# Mutations in a minibinder against a Hyphomicrobiales gene transfer agent family protein

The binder covered a largely nonpolar helical surface on its target, a gene transfer agent family protein from Hyphomicrobiales. An arginine interrupted this surface, and a strand bordered it. All structures and binding outcomes described here came from computation, and none was measured.

Target sequence: MRGVSLTWAGGHHRFVLDIDQLRALQQYCDAGPNWVLHRLTNGQWLVDDVVQPIRLGLEGGGLAAEEAEKLVRLHVKTPLAPFVLPARVIVAAAVYGGDDDTDDAPGEQTAPKADGADFQEGK

Starting binder, 94 residues: SEESKEKKRKMIAEVQLIIYEVELFMRASPLMSEPAKIAQKRSIKEAINEIAKRYGFKDAEELIKYAEVVFDDGGDSDDTVEAFKAMRKIVEAQ

In silico complex, binder last:
């Protein structure tokens, strides 16, 4: 499960860009994920280079598409600059391999069951 | 005030993101070309400086010291300690 768990303006969520999400990202950005990462890294990003990694990452991380879109609509606003960093991290995790964070999906209730067998990043 | 609490929450989240980006970079760097590593280090340095300016830190070093206090609470050999070392090298580089 290749992704990243981040705290951002919309809360604490798991972000995963699997192949389906990467294909969608490629369509929205009219560029492959590695080029999207390049643009994010070099200050040449398009609006969708910032917005779509967050939205599609939330979907890949387990949120329904409608919920992910609501979070983005509510929290991702101008100025966009503060959202470049989370977008860059989400895309970089998909391109180079993210952390194996296996617990903390928001749908698991309040208390994570992480004190059992697996854990690495409790927070 | 409520504005102050919200601003602090945003600051902490951005600092955590930088720490994680550095940790990811350290794991990813063996797979990256030299031009990509150079660009990523420059991007990380710029993000640290921008966050420092945005939240009223004197410079990047002051931000890193703050982060060490807030996010290093007895960790041992974890990636966070190495991330702070890398952050210092990145901000001190030309």
């Amino acid at each position: 499960m290749r992704g990243v768990s981040l705290t951002w303006a919309g809360g604490h969520h798991r972000f995963v860009l699997d192949i389906d999400q990467l294909r969608a990202l490629q369509q929205y950005c009219d560029a492959g994920p590695n080029w999207v990462l390049h643009r994010l890294t070099n200050g040449q990003w398009l609006v969708d280079d910032v917005v779509q990694p967050i939205r599609l990452g939330l979907e890949g991380g387990g949120l329904a598409a409608e919920e992910a879109e609501k979070l983005v609509r509510l929290h991702v606003k101008t100025p966009l600059a503060p959202f470049v960093l989370p977008a860059r991290v989400i895309v970089a995790a998909a391109v180079y391999g993210g952390d194996d964070d296996t617990d903390d999906a928001p749908g698991e209730q309040t208390a994570p069951k992480a004190d059992g067998a697996d854990f690495q990043e409790g927070k | 005030s409520e504005e102050s609490k919200e601003k602090k929450r945003k600051m902490i989240a951005e600092v955590q993101l930088i720490i994680y980006e550095v940790e990811l970079f350290m794991r990813a760097s063996p797979l990256m070309s030299e031009p990509a590593k150079i660009a990523q280090k420059r991007s990380i340095k710029e993000a640290i400086n921008e966050i420092a300016k945005r939240y009223g830190f004197k410079d990047a070093e002051e931000l890193i010291k703050y982060a060490e206090v807030v996010f290093d609470d007895g960790g041992d050999s974890d990636d966070t300690v190495e991330a702070f070392k890398a952050m210092r090298k990145i901000v001190e580089a030309q």

Binder helix 1 supplied most of the starting interface. Its A13, L17 and Y20 lay against target strand residues L6 and T7, while its L17, I18 and E21 covered the patch formed by target L85, P86 and V89. E21 also made a salt bridge with target R88. Farther along, binder L24 met target A92 and A93, and binder A28, L31 and M32 gathered around target Y96. From binder helix 2, Q40 and S43 hydrogen-bonded to target T41, and S43 also to target R88.

Each mutant was made from, and compared with, the best design so far, called the parent. Residues below are the binder's unless assigned to the target.

## E21→T, A47→F and R54→A

With E21→T in helix 1 and A47→F and R54→A in helix 2, predicted affinity fell sharply. The mutant could not be placed reliably on the target. Threonine could not reproduce the salt bridge from E21 to target R88, and phenylalanine may have crowded that arginine, which A47 had only grazed. R54 had made just a marginal contact with target P82. The starting design remained the parent.

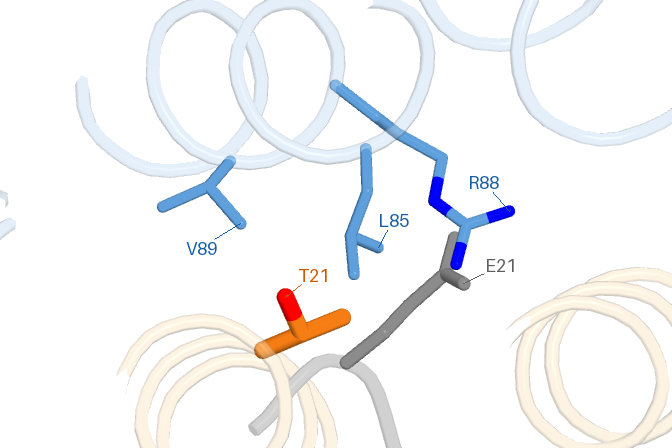
E21→T beside target L85, R88 and V89, with the old side chain in gray, the new one in orange and target residues in blue. In every panel, a dashed line is a polar contact in that particular model; the discussion ignores those that don't recur across predictions.

## L24→V and R27→N

The helix 1 mutant carrying L24→V and R27→N was predicted to bind much more weakly and was dropped. Leucine had spanned target A92 and A93, whereas the shorter valine reached only A92 in a shifted pose. Asparagine lost the faint contacts of R27 with target G98 and D99. Poorer coverage of the two alanines may have contributed, although the mutations were not separated.

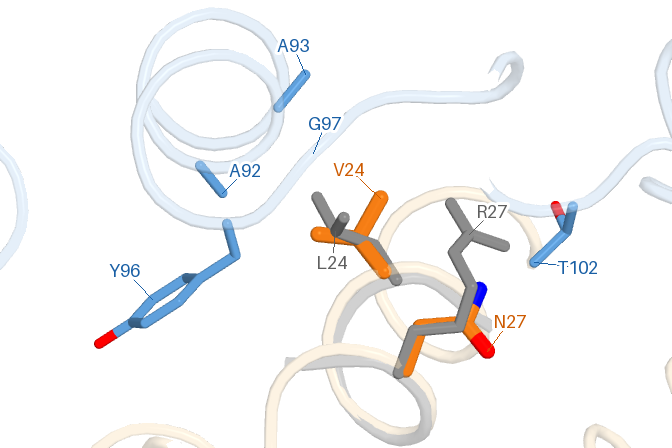
L24→V and R27→N near target A92, A93, Y96 and G97, with the old binder superposed on the new pose.

## Q40→K and A47→S

Predicted affinity increased with Q40→K and A47→S, both in helix 2. The new serine hydroxyl formed a hydrogen bond with target R88, while S43 lost its own bond to that residue. K40 gave up the glutamine's hydrogen bond to target T41 and brought a positive charge close to the arginine. The serine therefore seemed the likelier source of the gain, but both mutations were carried forward.

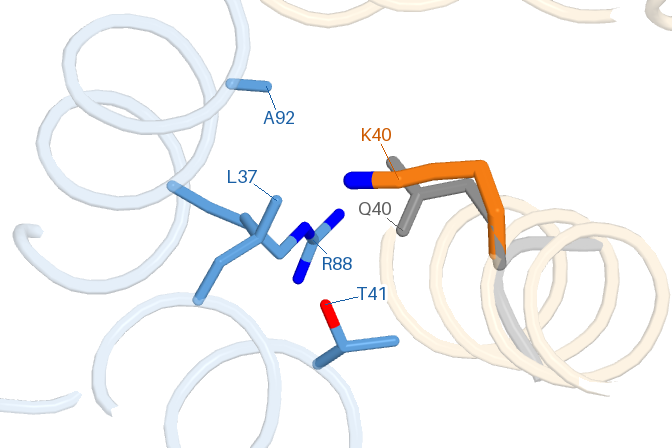
Q40→K with target L37, T41, R88 and A92.

## E21→D, M32→W and K40→A

The combination of E21→D, M32→W and K40→A was strongly disfavored by the calculation. The binder adopted a different pose, in which loop residue 32 left target Y96 and, as tryptophan, lay against target L6, T7, L85 and V89. D21 still paired with target R88, and A40 only brushed target V89. The bulky indole may have promoted a poorer arrangement, which the surviving salt bridge did not rescue. The parent was retained.

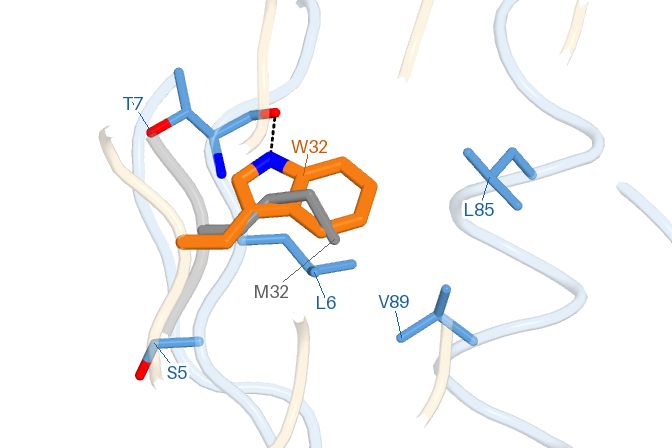
M32→W among target L6, T7, L85 and V89, with the old binder superposed on the new pose.

## A13→S and S47→A

After A13→S and S47→A, predicted affinity was lower, and neither mutation was kept. In helix 1, S13 replaced nonpolar contact with target T7 by a hydrogen bond to its backbone. The reversion at position 47 removed a hydrogen bond to target R88, although S43 bonded to the arginine again as the pose moved. This was consistent with a useful role for S47, without excluding a cost from S13.

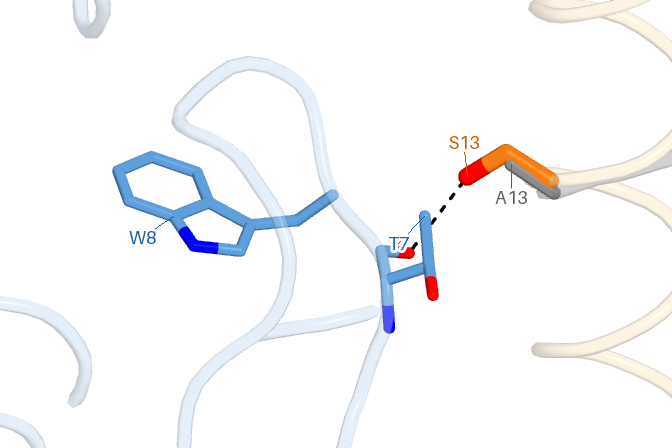
A13→S beside target T7 and W8, with the old binder overlaid on the new pose.

## E14→D, I18→K, Y20→F and E21→Q

Together, E14→D, I18→K, Y20→F and E21→Q in helix 1 caused a large decrease in predicted affinity. No dependable pose emerged, and the parent stood. In the parent, I18 had rested on target L85 with E14 at its fringe, and Y20 had covered target L6 and V89. Plausible liabilities were a lysine facing a hydrophobic patch and a neutral glutamine replacing the charged partner of target R88.

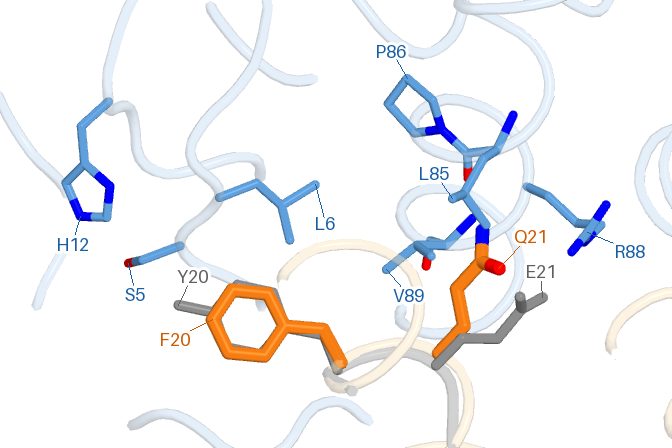
Y20→F and E21→Q near target L6, L85, R88 and V89, with the mutant overlaid on the parent's pose.

## E14→D, Y20→F and E23→P

Predicted affinity fell steeply when E14→D and Y20→F were combined with E23→P, and the mutant was discarded. Its position on the target was unresolved. E23 had made no persistent target contact, but proline lacks a backbone amide hydrogen and may have distorted helix 1 in the middle of its binding stretch. The other two mutations, shared with the preceding mutant, could also have been responsible.

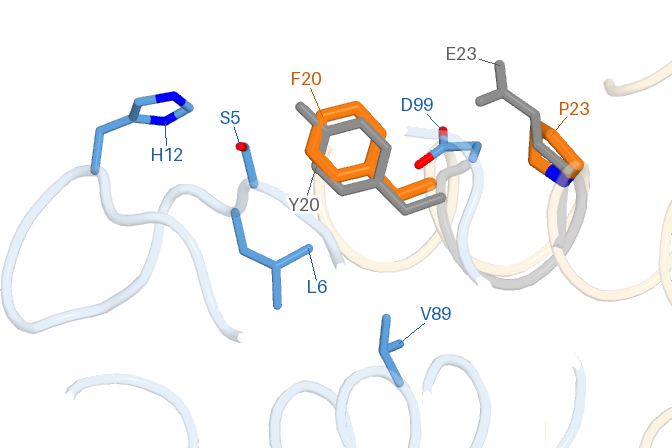
Y20→F and E23→P near target S5, L6, V89 and D99, with the mutant overlaid on the parent's pose.

## R9→E and K40→T

The mutant with R9→E and K40→T was predicted to bind more tightly and became the parent. T40 made only light contact with target T41, but it removed the positive charge beside target R88, and S43 recovered its hydrogen bond to that arginine in an adjusted pose. Relief of repulsion was a reasonable explanation. Position 9 in helix 1 had no lasting target contact with either side chain, though a longer-range charge effect remained possible.

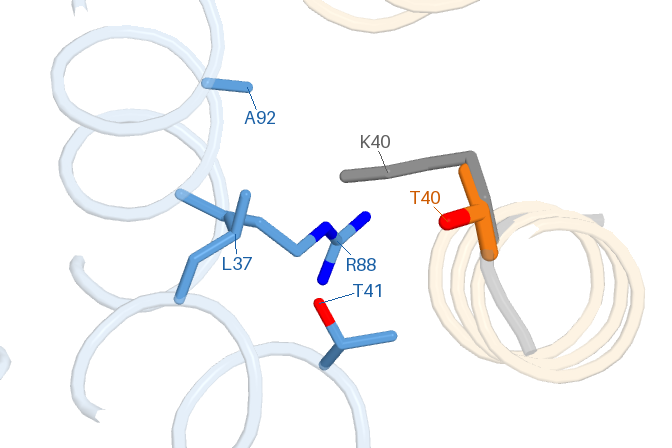
K40→T with target L37, T41, R88 and A92.

## A13→G, A28→K, A39→G and I44→L

Predicted affinity was far lower with A13→G, A28→K, A39→G and I44→L, so the parent was unchanged. G13 lost contact with target T7. K28 stayed against target Y96 and hydrogen-bonded to the backbone of target G98, but the binder moved and L24 came away from target A92 and A93. Positions 39 and 44 remained peripheral. The lost packing, along with a flexible glycine in each of two helices, probably outweighed the new contacts, which included a bond from Y20 to target D99.

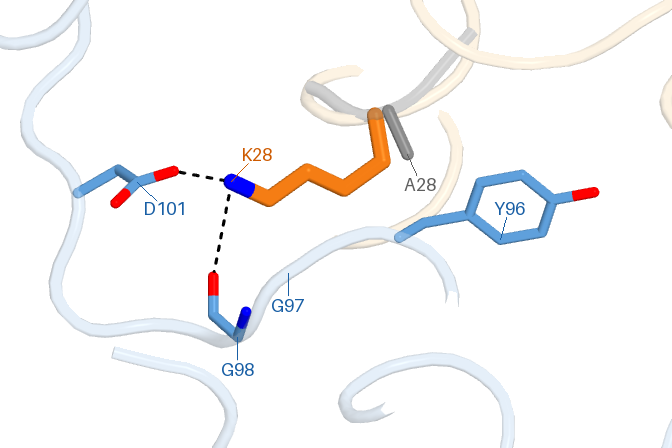
A28→K beside target Y96, G97, G98 and D101, with the old binder superposed on the new pose.

## L24→I, D73→K and G74→R

The calculation favored L24→I, D73→K and G74→R, and all three were adopted. Unlike the earlier valine, isoleucine kept contact with both target A92 and A93. As the pose shifted, R27 gained hydrogen bonds to the backbone of target G97 and G98, and E21 packed against target R88 in place of V89. Branching at position 24 may have reseated helix 1 without sacrificing bulk. The two helix 3 residues made no stable target contact, so any contribution from them was presumably indirect.

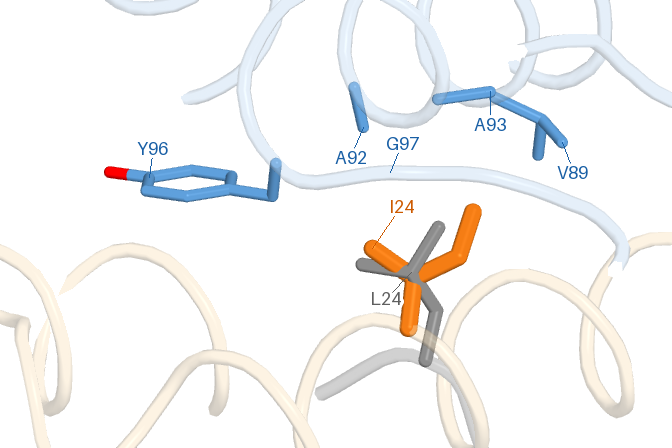
L24→I among target V89, A92, A93, Y96 and G97.

## E14→A and E21→I

With E14→A and E21→I, predicted affinity decreased greatly, and the pair was set aside. Position 14 still only skimmed target L85. I21 lay against target R88 and V89 but could not form the salt bridge. In the altered pose, A13 left target T7 and R27 lost its bond to target G97. Nonpolar contact at position 21 was apparently a poor substitute for charge pairing.

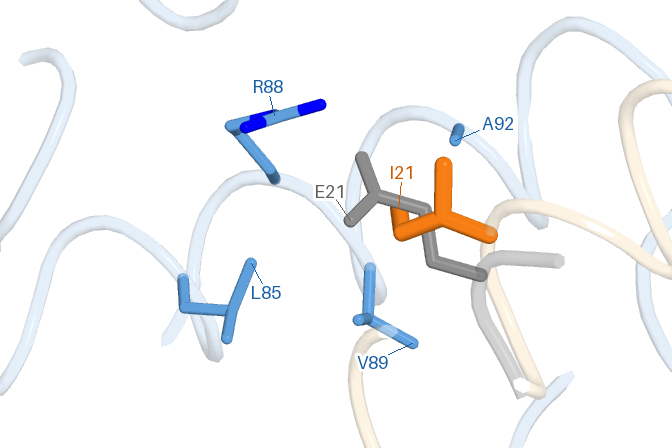
E21→I with target L85, R88, V89 and A92.

## E23→D and M26→L

The helix 1 mutations E23→D and M26→L left predicted affinity essentially unchanged. Neither position engaged the target consistently before or after, and the only addition was a contact between Y20 and target S5. Conservative changes off the binding face seemed to be tolerated, but these were not carried forward.

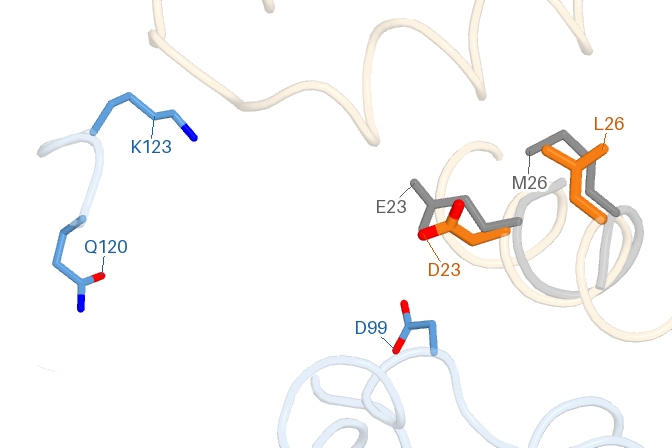
E23→D and M26→L with target D99, Q120 and K123.

## L17→T, Y20→K, A28→I and A36→E

Predicted affinity rose with L17→T, Y20→K, A28→I and A36→E, giving a new parent. Y20 had touched target L6 and hydrogen-bonded to the backbone of target S5. Lysine instead ran along target V4 and L6 and formed salt bridges with target D99 and D101. Its hydrocarbon stem and charged tip suited a nonpolar strand beside an acidic loop, which may explain the gain, although this mutation was not tested alone.

T17 kept contact with target L6 and L85 and exchanged target P86 for V89, which E21 also touched again. I28 presented a larger side chain to target Y96 as M32 withdrew from it. E36 in helix 2 stayed outside the interface.

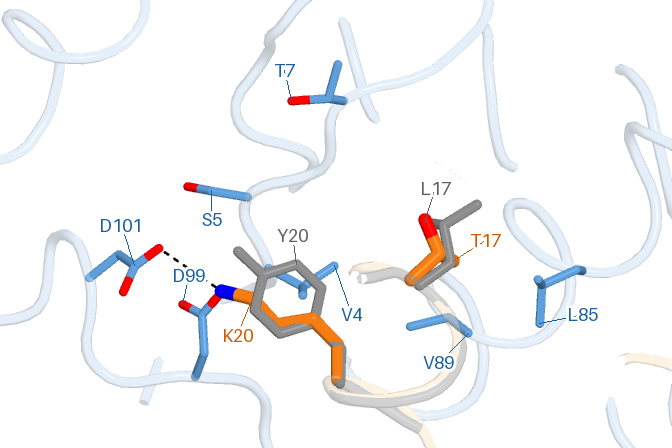
Y20→K and L17→T near target V4, L85, V89, D99 and D101, with the old binder superposed on the new pose.

## K5→R and I18→L

The helix 1 pair K5→R and I18→L was disfavored by the calculation and was not retained. Position 5 had no regular target partner, and L18 met target L85 as isoleucine had. The binder shifted, bringing T17 onto target P86 and taking I24 off target Y96, which it had touched in the parent. These small changes did not clearly explain the decrease.

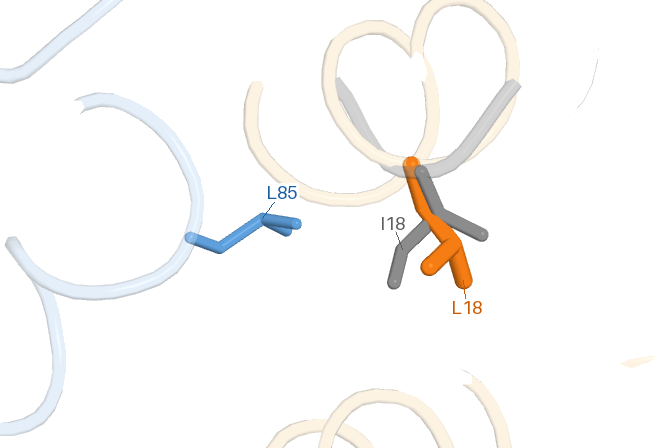
I18→L beside target L85, with the old binder overlaid on the new pose.

## I12→L, Q16→D and E23→K

Predicted affinity was about the same after I12→L, Q16→D and E23→K in helix 1, and the parent was kept. None of the new side chains held a target contact, and Q16 had only grazed target T7. In a displaced pose, K20 lost target L6 and D99 but retained its salt bridge to target D101. The contacts did not reveal why these losses carried no evident cost.

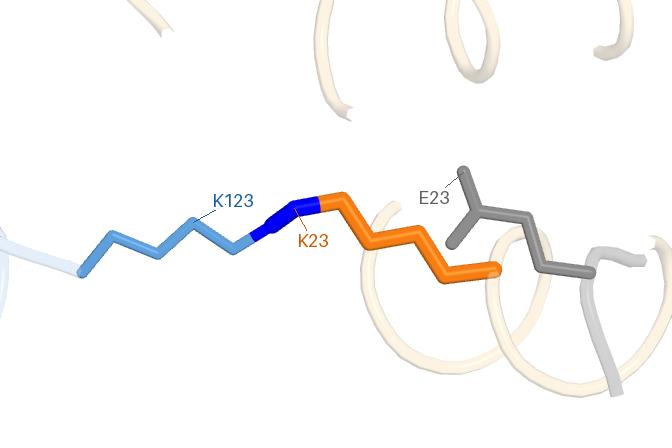
E23→K with target K123.

## K20→Y, I24→K and S43→A

The mutant bearing K20→Y, I24→K and S43→A was predicted to bind far more weakly and was rejected. It had no well-defined pose, leaving only the parent's contacts to interpret. Tyrosine removed the charge that had paired with target D99 and D101, lysine put a charge where I24 had met target A93 and Y96, and alanine deleted a hydroxyl bonded to target R88. Any of these could have contributed.

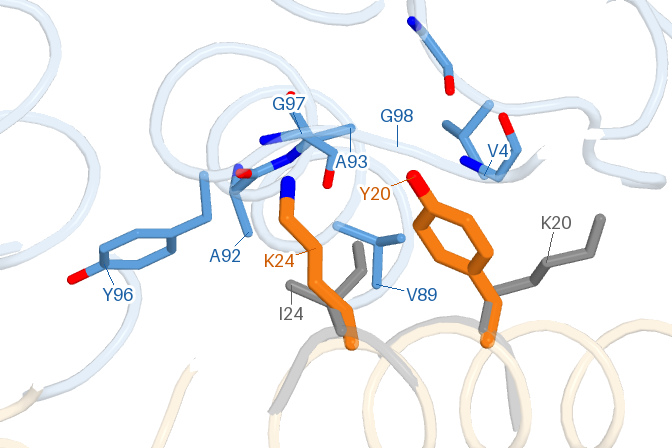
K20→Y and I24→K near target V4, A93, Y96 and D99, with the mutant overlaid on the parent's pose.

## E6→D, E9→D, K20→E and I28→G

On introducing E6→D, E9→D, K20→E and I28→G into helix 1, predicted affinity fell sharply. The complex could not be modelled with confidence, and the parent remained. Positions 6 and 9 had lain outside the interface. Glutamate at position 20 would probably have been repelled by target D99 and D101, and G28 offered no side chain to target Y96. Glycine and the two aspartates may also have destabilized the helix.

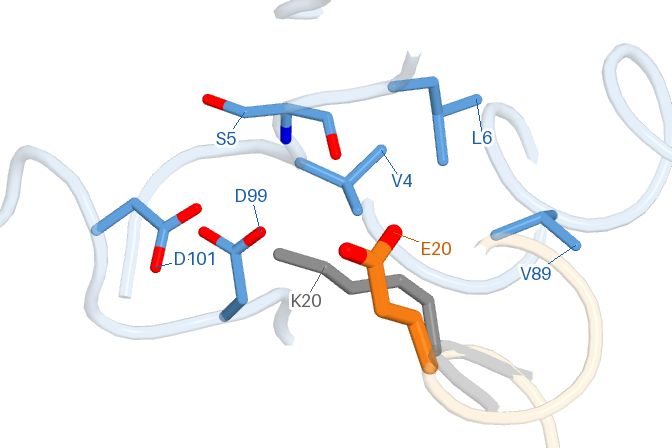
K20→E near target V4, L6, D99 and D101, with the mutant overlaid on the parent's pose.

## The final design and the target's preferences

The best design carried R9→E, L17→T, Y20→K, L24→I, A28→I, A36→E, Q40→T, A47→S, D73→K and G74→R. Its predicted affinity was much higher than that of the starting binder, and its interface was modelled with confidence.

Final sequence: SEESKEKKEKMIAEVQTIIKEVEIFMRISPLMSEPEKIATKRSIKESINEIAKRYGFKDAEELIKYAEVVFDKRGDSDDTVEAFKAMRKIVEAQ

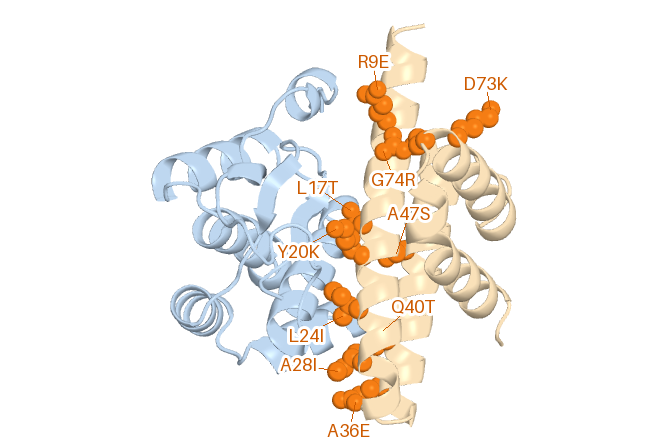
The whole final complex, with the target in pale blue, the binder in pale orange and side chains that differ from the start as orange spheres.

The predictions favored a binder that surrounded target R88 with a glutamate at position 21 and small hydroxyl side chains at 43 and 47, with neutral threonine preferred to lysine at 40. Every mutant that replaced E21 had much lower predicted affinity, although each also carried other mutations. The target's acidic loop called for positive residues: K20 paired with target D99 and D101, and R27 bonded to the backbone of target G97 and G98 while resting on target M1.

Around these polar contacts, the calculation favored close nonpolar packing. A13 met target T7, T17 covered target L6, L85 and V89, and I18 joined it on target L85. I24 lay on target A93 and Y96, I28 shared that tyrosine, and R54 rested against target P82. Because mutations always came in groups, these individual preferences remained inferences. The predictions argued against like charges facing target R88 or the acidic loop, lysine at the nonpolar positions 18, 24 and 28, a smaller side chain at 24, large aromatics at 32 or 47, and glycine or proline within the binding helices.